# A nanobody at the strand and helix of a Holliday junction resolvase

The surface covered by this nanobody lay on the Holliday junction resolvase of *Companilactobacillus*. It comprised the edge of the N-terminal strand, the end of a helix with its following loop, and a hydrophobic patch between them. All structures and binding effects described here came from computation, not measurement.

Target sequence: MFLKMTIEGEPVAAQRPRITRRGTYTPPKYAEYKKNIEEQYRKEFNNEQLFERGEPLKVELHFYRSIQKSISNKEHERRASHEVKPAIKSDLDNYIKSVFDGLKCAWFDDGQIVEINATKDYDEQPRVEVTIEKINS

Starting nanobody: QVQLQESGGGLVQAGGSLRLSCAGSGRDFDADVMAWFRQAPGKEREFVSSIGWKSGVEVYRDSVKGRFTIARDNAANAVYLQMNSLKPEDTAVYYCAAGKSFNSYTYWGQGTQVTVSS

Structure prediction before any mutation:
Amino acid sequence: MFLKMTIEGEPVAAQRPRITRRGTYTPPKYAEYKKNIEEQYRKEFNNEQLFERGEPLKVELHFYRSIQKSISNKEHERRASHEVKPAIKSDLDNYIKSVFDGLKCAWFDDGQIVEINATKDYDEQPRVEVTIEKINS
Amino acid sequence: QVQLQESGGGLVQAGGSLRLSCAGSGRDFDADVMAWFRQAPGKEREFVSSIGWKSGVEVYRDSVKGRFTIARDNAANAVYLQMNSLKPEDTAVYYCAAGKSFNSYTYWGQGTQVTVSS
């Protein structure tokens, strides 16, 4: 089986729980992002597991962040065509973690993931494109 | 009273392309997933691809990876299957299905024949 999923909206990087006088909590924006990813997946699969225990998985992740509004039209076009790369925050590994946290229900164990390919780019339509597939031997 | 009607099947040479369409009709088209299945002579019906009606999550069997693409048109109550690089082993009757979740299909079309000659 081979799954493709588009997570619409601005990518949200994983954030560590915040420590406050009242205790530890996950920042609301990140908590909602993870919940929305999980709900999007579960709507299709309910309690069904697409990938079996012990199957080696490959995950592809293509992050598209929004283009800054306070730039020239020429620079906007260069970013929209992926000519300019977002060598800025947020870090790609934190983007990957946020999607993995939302998709933990898609596999039995994170240890099943043996290959990750990920990119980040600017785009006019902010989103994350996810692919999950079993690696056949 | 939901009805699914497939179209776009036919005879094509290996390496060719076909585009299947499945139109849903009925006032209460209450489906969360639409899918394509196929059945070759003497074989059991097998899953080909599915798409979430709202979520847009796509699933494919491994043998069609990179060759077949599922698409939806929610306004038309329709789903499409673009089949490229067709092989003789893709020869089957292709069925459209709709349901509430993956592997939970309530509605089935009558099927459309796809024949891929070598």

Residues are numbered sequentially along each chain, not by an antibody scheme. In the starting model, the binder's Glu58 and Tyr60 paired backbone to backbone with the target's Lys4 and Phe2. Val57 and Val59 of CDR2 and Phe102 of CDR3 covered the patch around target Phe45, while Ser55 reached the helix at Gln40 and Glu44. Each trial mutated the current lead, initially this design.

## CDR2 between helix and strand

In the first trial, Ser55Thr yielded a binder predicted to grip the target more firmly than the starting design. Serine had hydrogen-bonded to target Glu44 and, through backbone, to Gln40. Threonine kept only the Glu44 bond, while binder Asn103 gained packing against Glu48. Its branched side chain may have held the hydroxyl more steadily. This variant became the current lead.

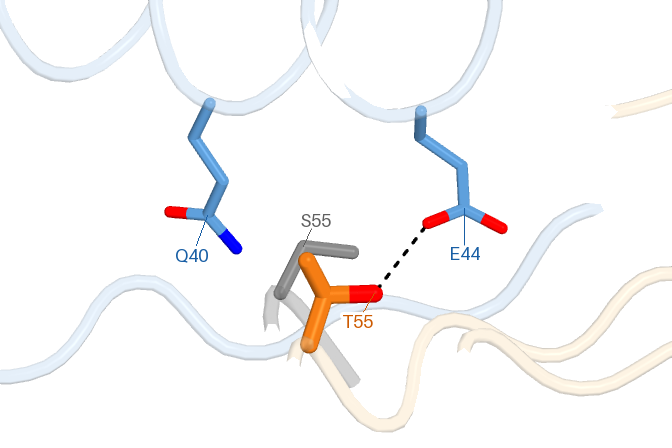
Ser55Thr beside target Gln40 and Glu44, with the old side chain gray, the new one orange and target residues blue. Only one of the repeated predictions is pictured each time, with dashes for its possible hydrogen bonds; the discussion ignores those that don't recur across predictions.

The Gly52Ser/Val59Thr variant was predicted to bind far worse, and could not be placed reliably on the target. Gly52 had only grazed target Glu44, whereas Val59 had rested on Phe45 and Leu50. A hydroxyl on that nonpolar patch was a possible cause, but the two mutations could not be separated here.

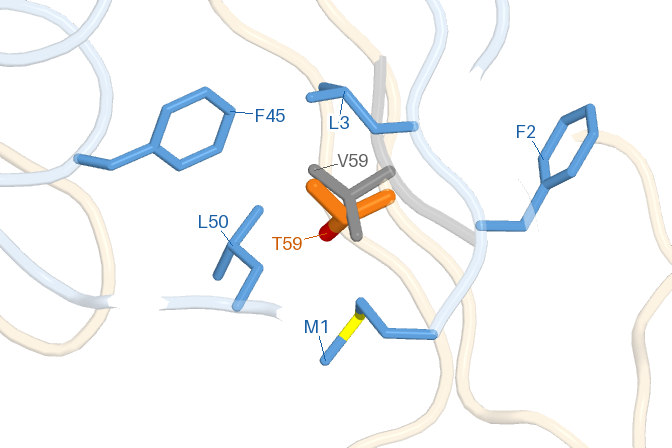
Val59Thr near target Leu3, Phe45 and Leu50.

After Val59Thr alone, the modelled interface was plausibly less stable. Threonine packed against target Leu3 and Phe45 but left Leu50, suggesting that this site preferred valine's wholly nonpolar branch. The loss was smaller than with the pair, so Ser52 had probably added to the earlier penalty.

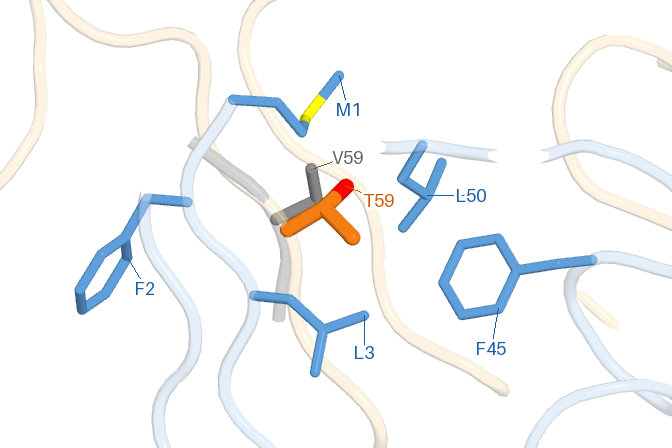
Val59Thr with target Phe2, Leu3, Phe45 and Leu50.

Thr55Val gave a binder expected to hold the target less firmly than the current lead. Valine packed against target Gln40 and Glu44 and made a backbone hydrogen bond to Glu44, but had no hydroxyl to offer the carboxylate. Since the two residues are nearly the same shape, the hydroxyl appeared to matter.

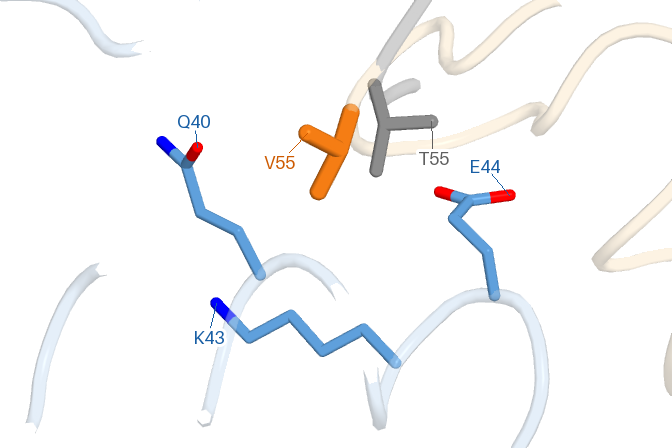
Thr55Val beside target Gln40, Lys43 and Glu44.

The Glu58Asn variant bound far worse in the prediction. Its backbone pairing with target Lys4 survived, but its packing against that lysine disappeared, as did CDR3 contacts with Asn46 and Glu48. Glutamate's greater length, and perhaps its charge, seemed better suited to lying alongside lysine.

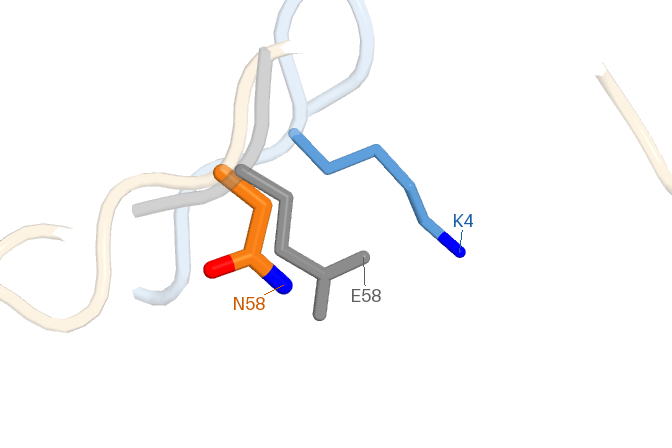
Glu58Asn opposite target Lys4.

## The patch around Phe45 and the neighbouring Glu44

With Glu58Ser/Phe102Ile, the computed interface was plausibly much less stable, and no dependable binding mode emerged. The pair shortened the partner of target Lys4 and removed the ring that had covered Phe45, Glu48 and Leu50. Either could have been responsible, although shortening residue 58 had already proved costly alone.

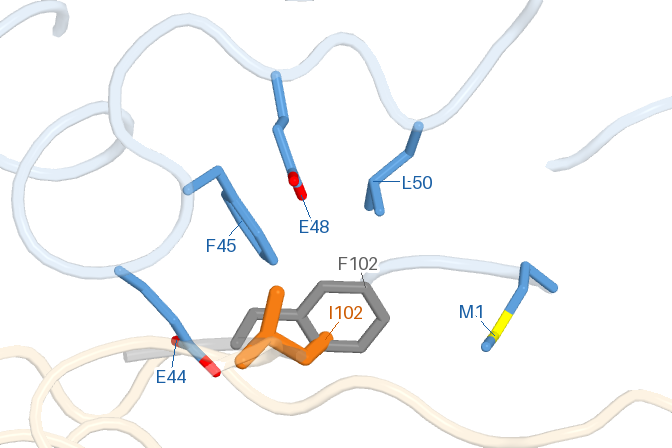
Phe102Ile among target Glu44, Phe45, Glu48 and Leu50.

Val57Gln produced a binder predicted to grip far less firmly, with its position on the target left uncertain. Valine had sat among target Met5, Glu44 and Phe45. Glutamine was probably too long for this recess between strand and helix.

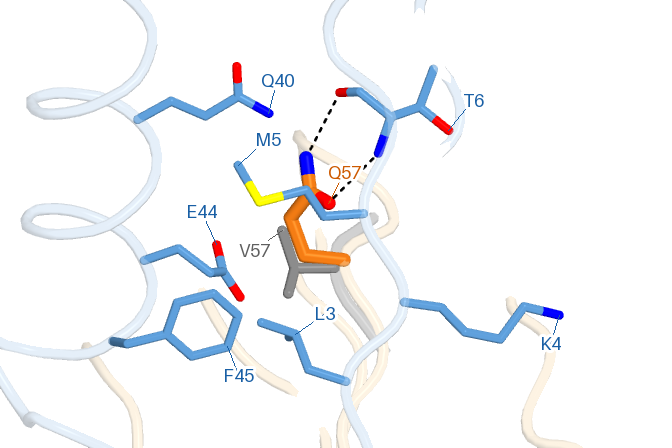
Val57Gln among target Met5, Glu44 and Phe45.

The Thr55Asp/Val57Ile variant was also predicted to bind far worse, again without a credible complex. Aspartate replaced the hydrogen-bond donor to target Glu44 with a like charge, and isoleucine enlarged the residue against Met5 and Phe45. Repulsion, crowding or both might have been involved.

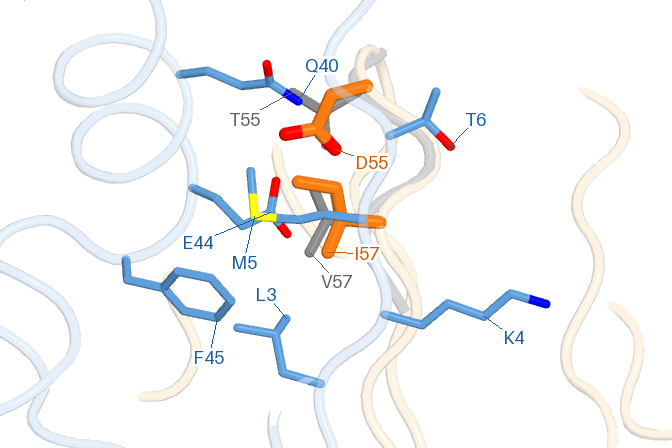
Thr55Asp/Val57Ile laid onto the earlier design's pose, near target Met5, Gln40, Glu44 and Phe45.

The modelled interface after Val33Lys/Phe102Arg was plausibly less stable. Lys33 in CDR1 formed a salt bridge with target Glu44, which valine had scarcely reached, and Arg102 formed one with Glu48. However, residue 102 lost its packing on Phe45 and its backbone bond to Glu44. The exposed ion pairs apparently did not repay those losses.

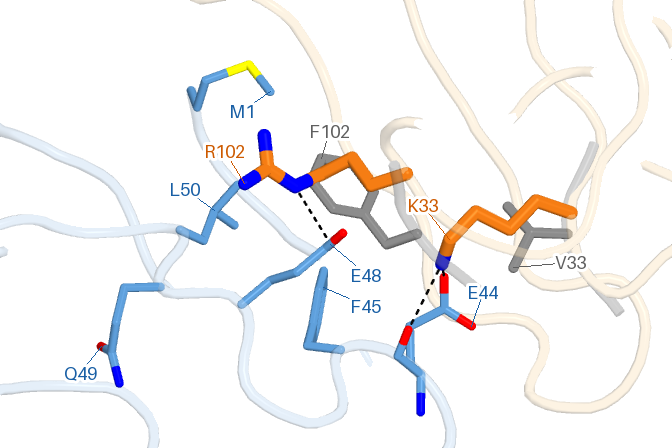
Val33Lys/Phe102Arg with target Glu44, Phe45, Glu48 and Leu50.

Gly52Asn/Phe102Gly yielded a binder expected to grip far less firmly, for which no convincing placement was found. Asparagine added bulk near target Glu44, while glycine removed the whole side chain covering Phe45 and Leu50. The missing ring seemed the likelier cause, though it was not tested alone.

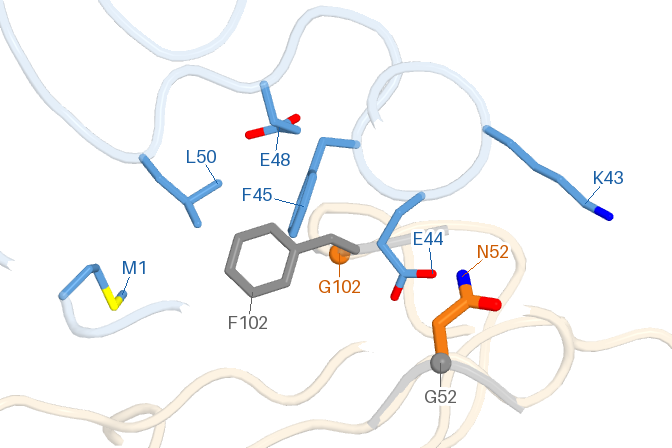
Gly52Asn/Phe102Gly laid onto the earlier design's pose, near target Glu44, Phe45 and Leu50.

The Gly52Asn/Val57Thr variant was predicted to bind better. Asn52, like glycine, only brushed target Glu44. Thr57 preserved valine's packing on Met5, Glu44 and Phe45 and added a hydrogen bond to Glu44. A hydroxyl on a valine-sized frame appeared to suit this half-polar recess, although neither mutation was isolated. Both were carried into the current lead.

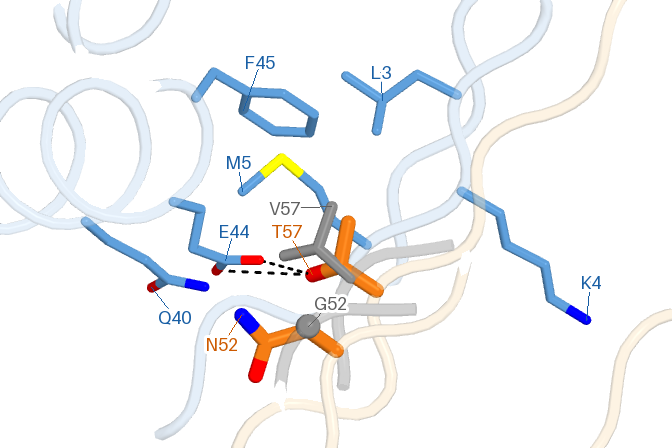
Gly52Asn/Val57Thr with target Met5, Glu44 and Phe45.

## The helix end and the rim of the interface

After Ser101Leu in CDR3, the computed interface was plausibly far less stable. Serine had lain lightly against target Lys43, Glu44 and Asn46. Leucine packed on Lys43 and Asn46 and made a backbone hydrogen bond to Asn47, but the nanobody sat in a different pose. The bulkier residue may not have fitted the original arrangement.

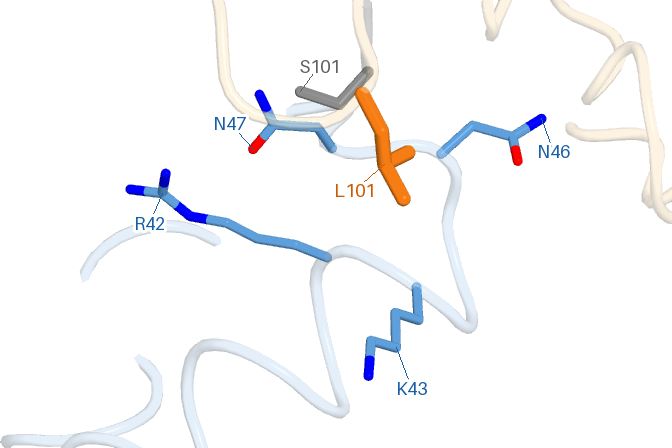
Ser101Leu near target Lys43, Asn46 and Asn47, with the old binder laid onto the new pose.

Lys54Gly/Asn103Gly gave a binder predicted to hold the target more firmly. Residue 54 made no lasting contact before or after. Gly103 gave up asparagine's hydrogen bond and packing with target Glu48, while Phe102 regained packing there. The contacts did not clearly explain the gain, and glycine may simply have eased a loop. This variant became the current lead.

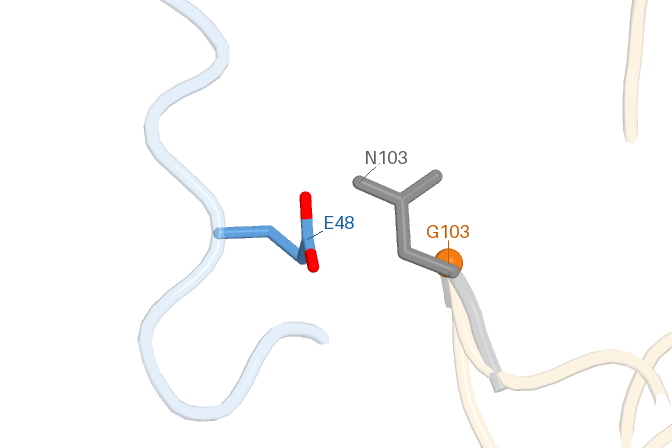
Asn103Gly beside target Glu48.

The Asn52Asp/Thr55Ala variant bound far worse in the model. Asp52 brought a negative charge against target Glu44, and Ala55 lost threonine's hydrogen bond and packing with that residue. Both changes probably disfavored the carboxylate, and a new salt bridge from binder Asp62 to target Lys134 did not compensate.

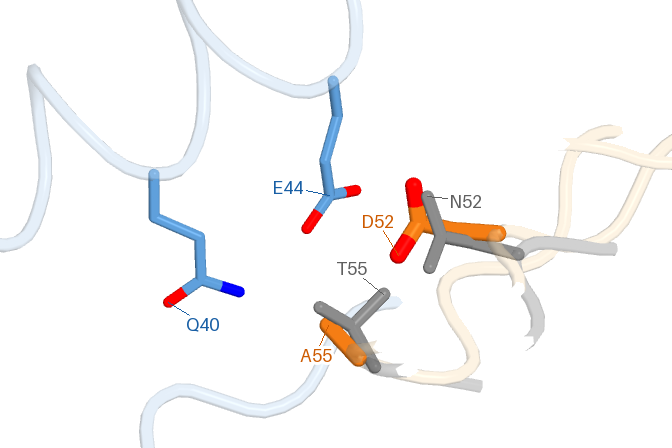
Asn52Asp/Thr55Ala beside target Gln40 and Glu44.

With Asp30Ser/Val33Thr, the predicted interface was plausibly as stable as before. Neither CDR1 position touched the target consistently in either form, which would account for the indifference, although Asn52 gained packing on target Glu44. The current lead was retained.

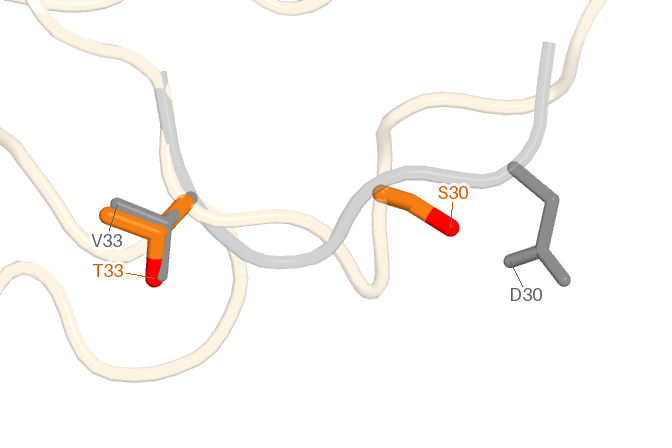
Asp30Ser/Val33Thr, with the old binder laid onto the new pose and no target residue close enough to draw.

Asn52Arg/Thr57Ile yielded a binder expected to grip far less firmly, and its docking was unresolved. Isoleucine removed the hydroxyl that had bonded to target Glu44 and added bulk by Met5 and Phe45. Arginine, though complementary to Glu44 in charge, may have been too large. Their shares of the loss remained unknown.

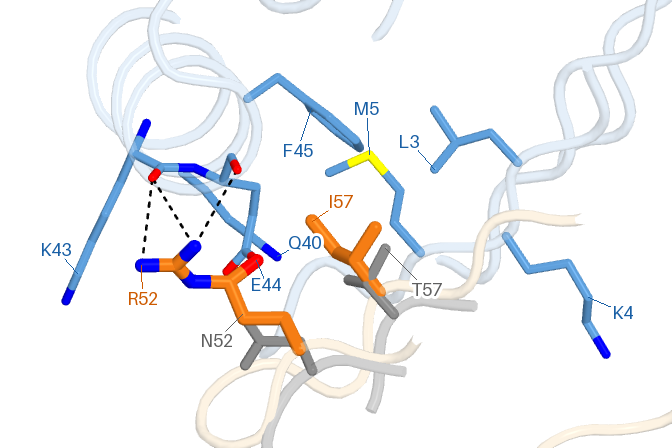
Asn52Arg/Thr57Ile among target Met5, Lys43, Glu44 and Phe45.

The Val33Thr/Trp53Leu variant was predicted to bind about as well. Both positions stayed out of steady contact with the target, so even the large tryptophan appeared dispensable. Binder Asn52 again packed on target Glu44, and the mutations were not kept.

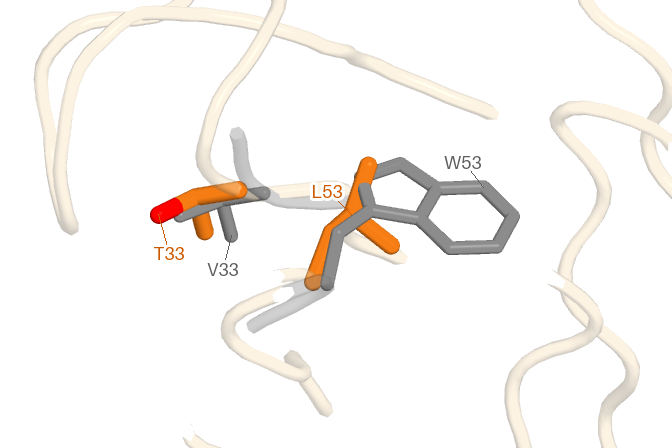
Val33Thr/Trp53Leu, with no target residue close enough to draw.

## What the surface favored

The best design carried Gly52Asn/Lys54Gly/Ser55Thr/Val57Thr/Asn103Gly. It was predicted to bind far better than the starting nanobody, through a confidently modelled interface.

Final nanobody: QVQLQESGGGLVQAGGSLRLSCAGSGRDFDADVMAWFRQAPGKEREFVSSINWGTGTEVYRDSVKGRFTIARDNAANAVYLQMNSLKPEDTAVYYCAAGKSFGSYTYWGQGTQVTVSS

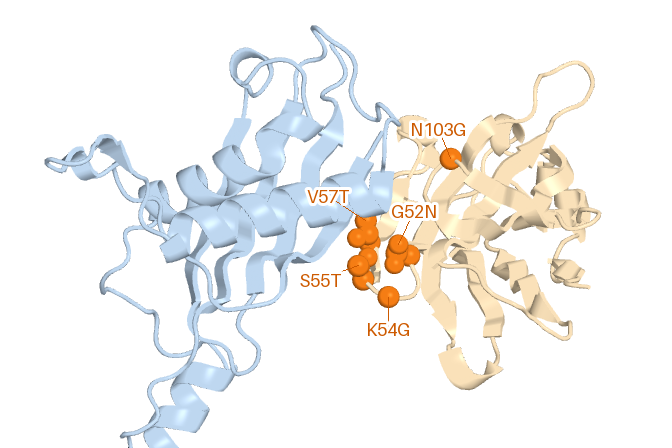
The final complex, with the target pale blue, the binder pale orange and side chains that differ from the start as orange spheres.

Along the target's strand, the predictions favored backbone pairing from binder Glu58 and Tyr60, with glutamate's long side chain against Lys4. The framework contacts were never mutated but persisted: Phe47 and Asp62 met target Met1, and Lys65 formed a salt bridge with Glu133. Over target Phe45 and Leu50, the models preferred nonpolar Val59 and aromatic Phe102, although the latter was only ever replaced alongside another mutation. At target Glu44, they favored compact hydroxyl donors, threonine at both 55 and 57.

The predictions argued against acidic residues facing Glu44, side chains larger than valine at 57, a bulky residue at 101, and trading hydrophobic cover for exposed salt bridges. Positions 30, 33 and 53 tolerated uncharged replacements, and glycines at 54 and 103 were favored as a pair.